A binder for this site on the DUF2325 domain-containing protein from Polyangiaceae bacterium had to accommodate two kinds of chemistry at once. The target's Phe12, Val95, Tyr96 and Leu108 offered nonpolar surface, while Arg84, Arg88, Arg93 and Arg107 brought positive charge close by. Covering the former could release ordered water, but burying the latter without a polar partner would carry a cost.

Target sequence: MSKIVQRNNGSFLEAGMRIAVIGGHDRSEVALGAVARESGHELEFHPGHVGGRGANEIRRIVARADLVVVVTDVNSHGAVNVARGEARKHHHRVVYTKRFGTHQLERLLMAG

Starting minibinder, 64 residues: MEPEEYRANKKGAKLIEEGRYEELIRIIRKMSPDEREELHAGLILNLADNDEAQRAIKEIFAQQ

Structure prediction before any mutation:
Amino acid sequence: MSKIVQRNNGSFLEAGMRIAVIGGHDRSEVALGAVARESGHELEFHPGHVGGRGANEIRRIVARADLVVVVTDVNSHGAVNVARGEARKHHHRVVYTKRFGTHQLERLLMAG
Amino acid sequence: MEPEEYRANKKGAKLIEEGRYEELIRIIRKMSPDEREELHAGLILNLADNDEAQRAIKEIFAQQ
């Protein structure tokens, strides 16, 4: 018999979330992944290229995510539109930010 | 063309930076719970480098 689990503040990040980051500098992926794992989450990064297989890669990453972060300063219009559309299809939370490095992720993890 | 959600985040961030908290609170009260959650997270991320803003965000959204 399962227990009803009350969320701490009830808002953003529960333990074990999958975070999709669409856009941003590819050099940030390793550091972002490490911070997420230290906090009990998984992070998947896509640099925001939609050509070739890129759009479908974005759709797959977003579809399995619990939170989608779209980085607007280092991205493409195509990738932003694909990520937004896929997230809305699945009713996932989407957040837009100019930059997304470890400092931003740490702020989000500490919130709440 | 910017997503509407990002325009809302930019407007909210400007209100916080200008200290116009009452105006932001009135906007938040008209939002759905899902919209408020997304705005809350967006403000945290977009004002990450501003400690005073982070404290204001925490206080504003604690009231729901």

In the starting model, the binder's Pro3, Glu5 and Tyr6 gathered around the target's Tyr96. Its third helix lay along Phe12 and the strand bearing Val95, and the residues that followed met the target's His103 and Arg107. All structures and binding effects here were model predictions, and experiments might show something different.

The Glu38Trp/Leu45Asn mutant scored far below the starting design, which remained the current lead. The binder's Glu38 had only grazed the target, whereas Leu45 had rested against the target's Val95, Thr97, Phe100, Gln104 and Leu108. An amide may have suited that largely nonpolar recess poorly, but the mutant could not be placed reliably, and the tryptophan may have contributed.

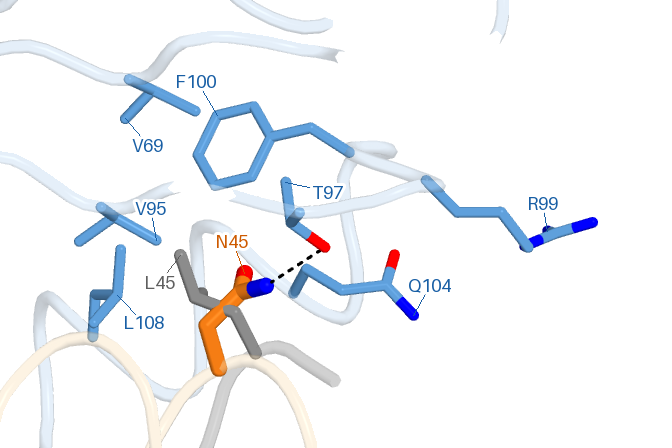
Leu45Asn near the target's Val95, Phe100 and Leu108, with the old side chain gray, the new one orange and target residues blue. Throughout, dashed lines are the polar contacts of just the one model drawn; some don't hold up in repeat predictions, and the text doesn't count them.

With Ala41Lys, predicted binding was reduced. The binder's alanine had touched the target's Phe12 and Val95, and lysine reached further, to Leu67 and Leu108. It also brought a positive charge close to the target's Arg93, against which the binder's Glu37 no longer nestled. Repulsion probably outweighed the added nonpolar contact.

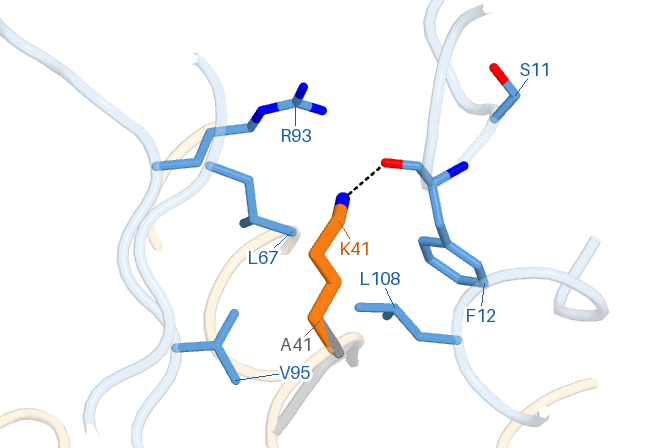
Ala41Lys among the target's Phe12, Leu67, Arg93, Val95 and Leu108.

Glu4Met left predicted binding essentially unchanged and was not kept. The glutamate, in the binder's first helix, had only brushed the target's Arg84, and methionine found no steady partner. The binder's His40 lost contact with the target's Phe12, at no evident cost.

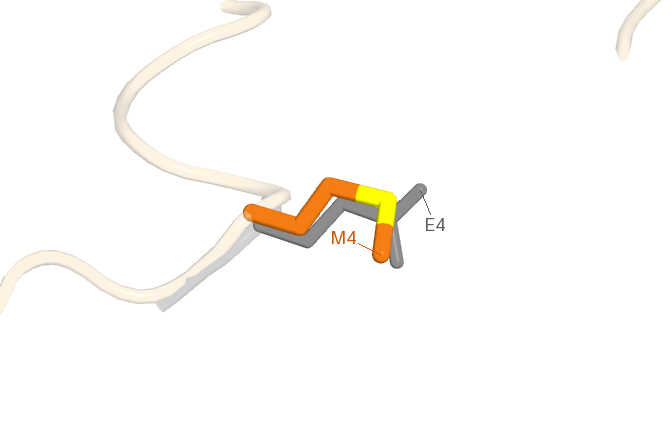
Glu4Met, with no target residue near enough to be drawn.

Glu5Tyr/Leu45Tyr underperformed the current lead by a wide margin in silico, and its position on the target was uncertain. The binder's Glu5 had formed salt bridges with the target's Arg84 and Arg88, which a neutral tyrosine could not reproduce. The second ring may have been too bulky for the space around the binder's Leu45, and either change could have been responsible.

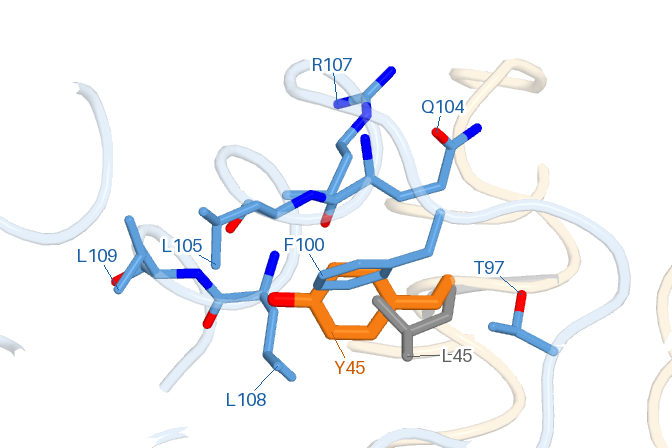
Leu45Tyr overlaid on the earlier design's pose, near the target's Thr97, Phe100, Gln104 and Leu108.

Computed binding went down steeply with Gln54Leu. The glutamine, in the binder's fourth helix, had leaned against the target's Arg107. No dependable arrangement emerged for the mutant, and that modest contact did not explain so large a loss.

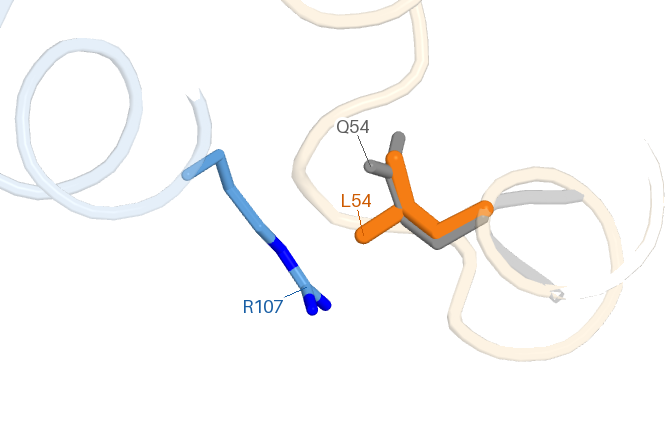
Gln54Leu overlaid on the earlier design's pose, beside the target's Arg107.

The Pro3Asp/Asp49Ser mutant scored below the current lead. In the binder's loops, Pro3 had fitted against the target's Val80, Arg84 and Tyr96, and Asp49 had hydrogen-bonded to His103. Losing the proline's nonpolar ring or the aspartate's reach and charge could each have mattered, but the modelled complex was too uncertain to say.

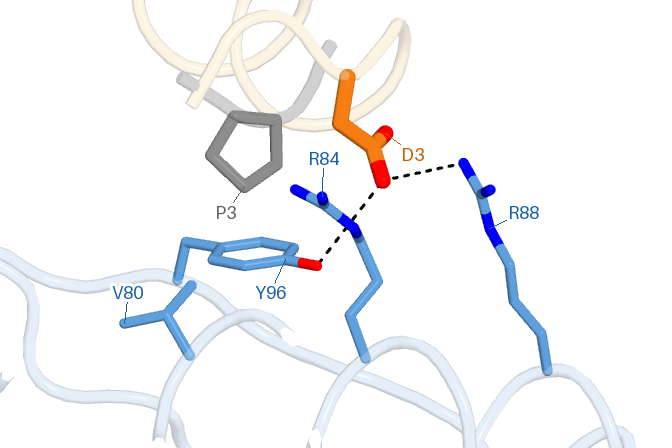
Pro3Asp near the target's Val80, Arg84, Arg88 and Tyr96.

For Leu45Phe, predicted binding was greatly reduced, with no trustworthy placement of the binder. Phenylalanine preserved the hydrophobic character of leucine, so the result suggested a problem of shape: a broad, rigid ring probably did not fit between the target's Val95, Phe100 and Leu108.

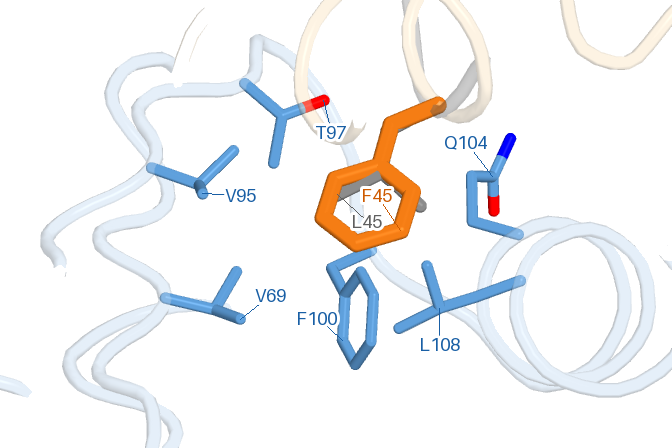
Leu45Phe among the target's Val95, Thr97, Phe100, Gln104 and Leu108.

Glu38Leu/Ala48Gly underperformed in silico, again without a well-defined complex. The binder's Ala48 had touched the target's Gln104 while its backbone hydrogen-bonded to His103 and Arg107. Glycine may have loosened this loop, and leucine at binder position 38 removed a negative charge near the target's Arg93. Their effects could not be separated.

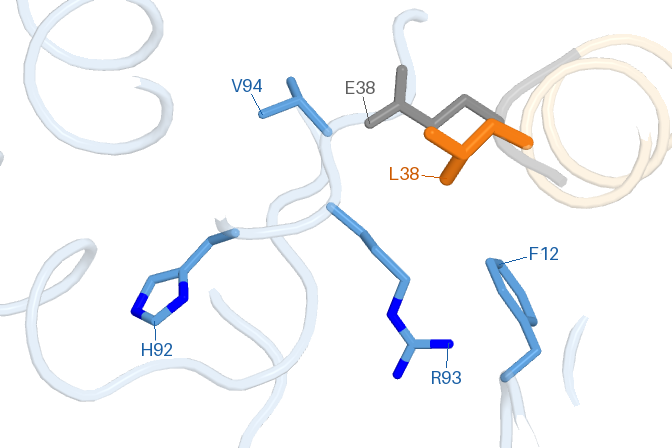
Glu38Leu near the target's Phe12, His92, Arg93 and Val94.

Tyr6Leu/Asn9Thr outperformed the starting design in silico and became the current lead. Leucine kept the tyrosine's contacts with the target's Thr72 and Tyr96 but gave up the hydrogen bond to Thr72. The new threonine, like the asparagine before it, only skimmed Tyr96. The binder's Leu45 also lost contact with the target's Val95, and its Asn46 lost a hydrogen bond to Thr97. These changes did not account for the gain, which could not be assigned to either substitution.

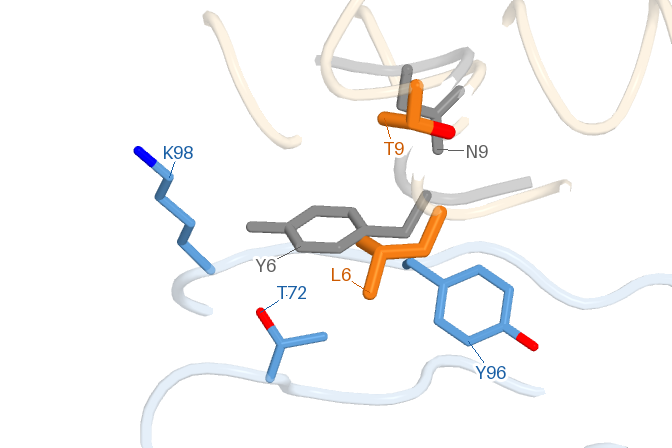
Tyr6Leu and Asn9Thr beside the target's Thr72, Tyr96 and Lys98.

Adding Ala41Met/Gln54Leu sent computed binding up sharply, and this mutant took over as the current lead. Methionine retained the alanine's contacts with the target's Phe12 and Val95 and extended to Leu67, Arg93 and Leu108, plausibly filling the space lysine had reached without bringing a charge. Leucine lay against the target's Arg107, as glutamine had. Gln54Leu alone had scored far below the starting design, which made methionine the likelier source of the gain, although the background had changed and methionine was not tested by itself.

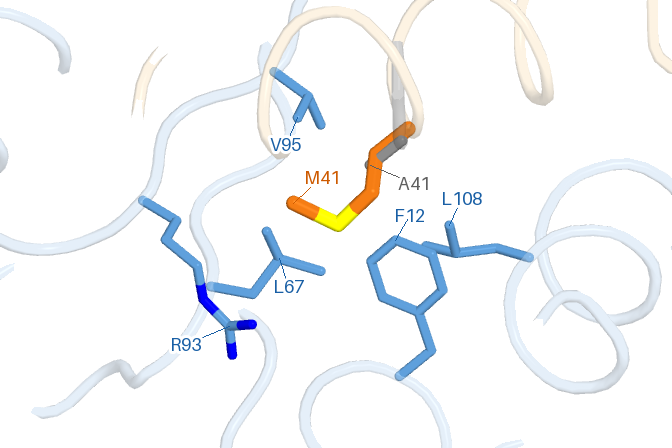
Ala41Met among the target's Phe12, Leu67, Arg93, Val95 and Leu108.

With Leu45Ala, predicted binding was about the same, and leucine was retained. Its contacts with the target's Thr97, Phe100, Gln104 and Leu108 gave way to glancing ones with Val95, Thr97 and Gln104. The position thus seemed to accept a smaller side chain more readily than a larger one, perhaps because the binder's Met41 now covered nonpolar surface nearby.

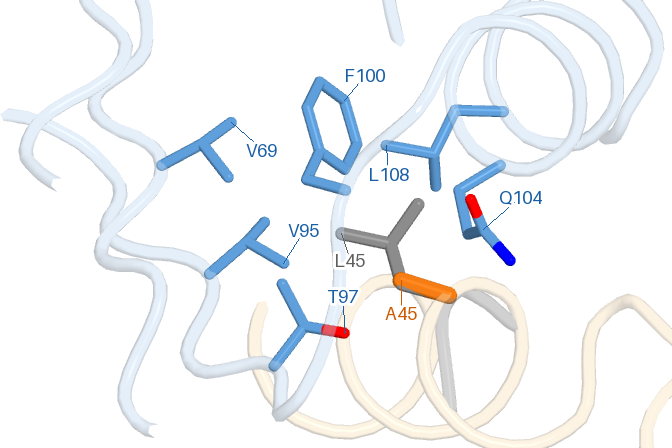
Leu45Ala near the target's Val95, Thr97, Phe100, Gln104 and Leu108.

Leu45Gly/Asp49Gln scored far below the current lead. Glycine offered only a backbone hydrogen bond to the target's Thr97. The binder's Asp49, which in this lead formed a salt bridge with the target's Arg99 and a hydrogen bond with His103, became a glutamine that merely touched His103. Since alanine had been tolerated at binder position 45, the loss probably reflected glycine's poor helix-forming tendency, the missing carboxylate, or both.

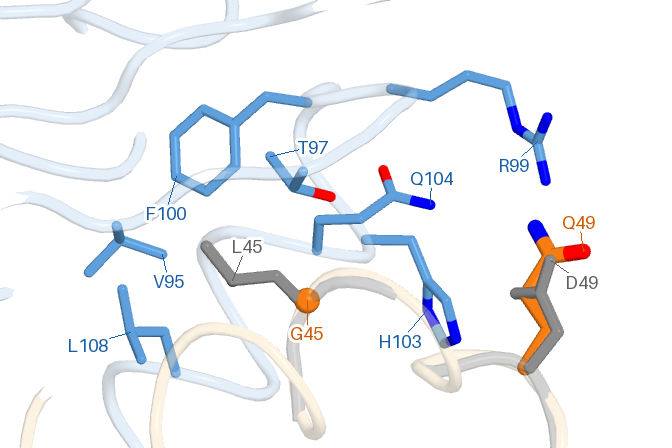
Leu45Gly and Asp49Gln near the target's Thr97, Arg99, Phe100 and His103.

Computed binding went down for Leu6Lys/Glu38Leu. Lysine kept the contacts with the target's Thr72 and Tyr96 but added charge to an already basic site. The binder's Glu38, which now hydrogen-bonded to the backbone of the target's Val94, gave way to a leucine that touched only Arg93. The binder's Glu5 also lost its salt bridge to Arg88, while Pro3 and Met41 slipped from the target's Val80 and Arg93, respectively. Either substitution could have unsettled the fit.

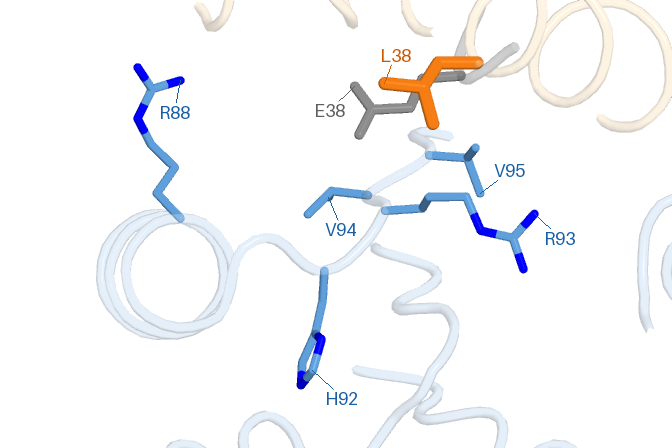
Glu38Leu beside the target's His92, Arg93, Val94 and Val95.

Met41Ile improved predicted binding and was carried forward as the current lead. Isoleucine held on to the target's Phe12, Val95 and Leu108 but no longer reached Leu67 or Arg93. The binder's Glu38 gained contact with Val95, while its Asp49 lost the salt bridge to Arg99. A compact, branched side chain may have fitted the nonpolar patch more snugly, with less flexibility to surrender on binding.

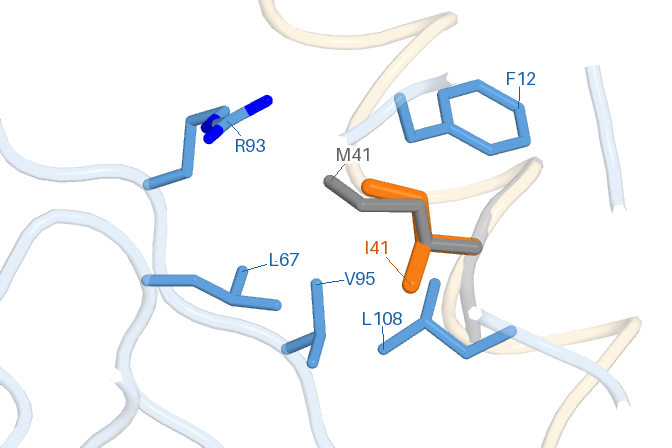
Met41Ile among the target's Phe12, Leu67, Arg93, Val95 and Leu108.

Leu6Arg underperformed the current lead in silico. Arginine touched the same target residues as leucine, Thr72 and Tyr96, so the contacts alone gave no explanation. Taken with the earlier lysine mutant, the result suggested that a positive charge was unwelcome at this binder position.

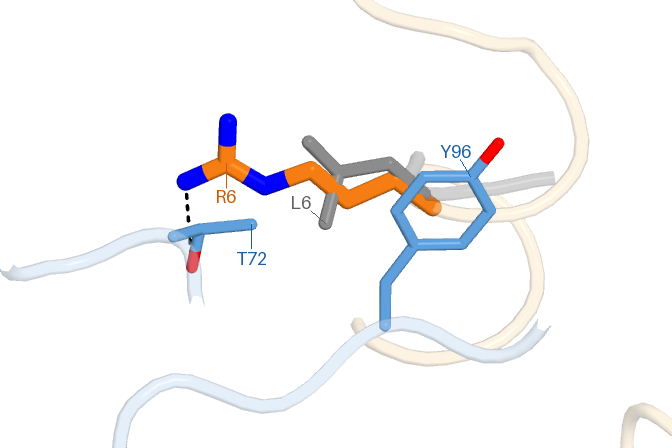
Leu6Arg beside the target's Thr72 and Tyr96.

Ala48Gly, this time on its own, scored below the current lead. Glycine kept the backbone hydrogen bond to the target's Arg107 but lost the one to His103, along with the alanine's close fit against Gln104 and Arg107. The salt bridge to Arg107 passed from the binder's Asp51 to Asp49, and its Glu38 and Ile41 lost touch with the target's Val95 and Leu108, respectively. The methyl group had apparently helped to seat the loop and the adjoining helix.

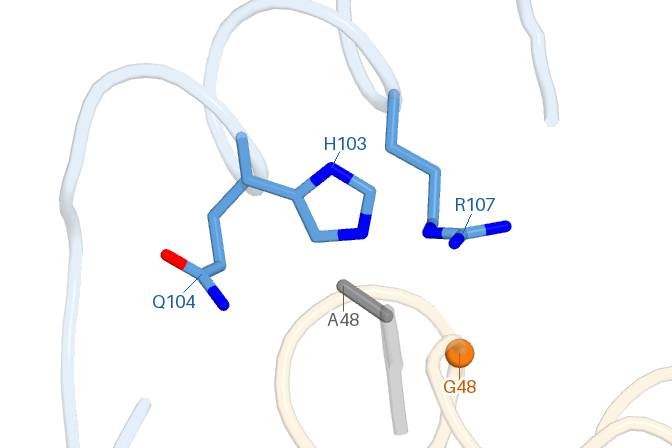
Ala48Gly near the target's His103, Gln104 and Arg107.

With Glu5Tyr/Asp51Tyr, predicted binding was heavily reduced. The binder's Tyr5 touched the target's Arg84 and Tyr96, and its Tyr51 lay against and hydrogen-bonded to Arg107, but the salt bridges to Arg84, Arg88 and Arg107 were gone. The binder's Pro3 also lost its hold on the target. Aromatic contact seemed a poor replacement for charge pairing, though each substitution's share was unknown.

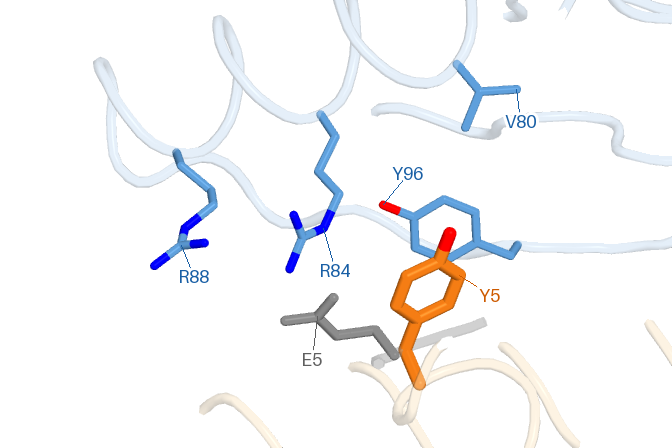
Glu5Tyr near the target's Val80, Arg84, Arg88 and Tyr96.

Glu38Ala/Ala48Gln scored far below the current lead, and the binder could not be positioned with confidence. Alanine lacked the carboxylate with which the binder's Glu38 could hydrogen-bond to the target's Val94 backbone. Glutamine may have crowded the loop where it approached the target's His103, Gln104 and Arg107, and either change could have caused the decline.

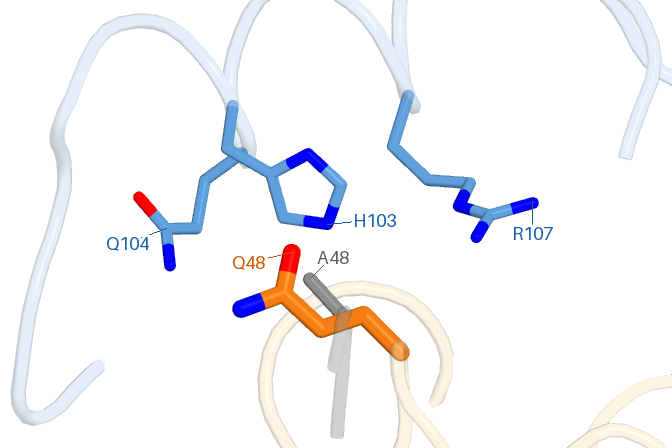
Ala48Gln near the target's His103, Gln104 and Arg107.

The best design overall carried Tyr6Leu, Asn9Thr, Ala41Ile and Gln54Leu. It far outperformed the starting design in silico, and its interface was predicted with confidence.

Final sequence: MEPEELRATKKGAKLIEEGRYEELIRIIRKMSPDEREELHIGLILNLADNDEALRAIKEIFAQQ

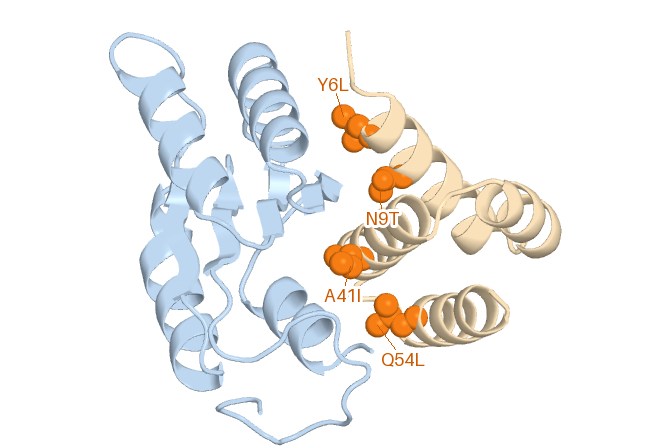
The whole final complex, with the target pale blue, the binder pale orange and side chains that differ from the start as orange spheres.

The predictions favored a closely fitted aliphatic center flanked by acids. Binder position 41 did best with an uncharged, hydrophobic side chain against the target's Phe12, Val95 and Leu108, isoleucine ahead of methionine. Position 45 accepted leucine or alanine, position 48 favored alanine, and position 6 did well with leucine beside the target's Tyr96. The individual value of the binder's Thr9 and Leu54 remained unresolved. Its Glu37, His40, Ile44 and Asn46 also lined the interface but were never varied.

Around that center, the predictions favored keeping the binder's Pro3 and its carboxylates: Glu5 facing the target's Arg84 and Arg88, Glu38 at the Val94 backbone, Asp49 at His103 and Asp51 at Arg107, although each was changed only in double mutants. They argued against positive charge at binder positions 6 and 41, aromatic rings at 45 and glycine at 48, and more tentatively against asparagine or glycine at 45, glutamine at 48, and trading salt bridges for neutral contacts.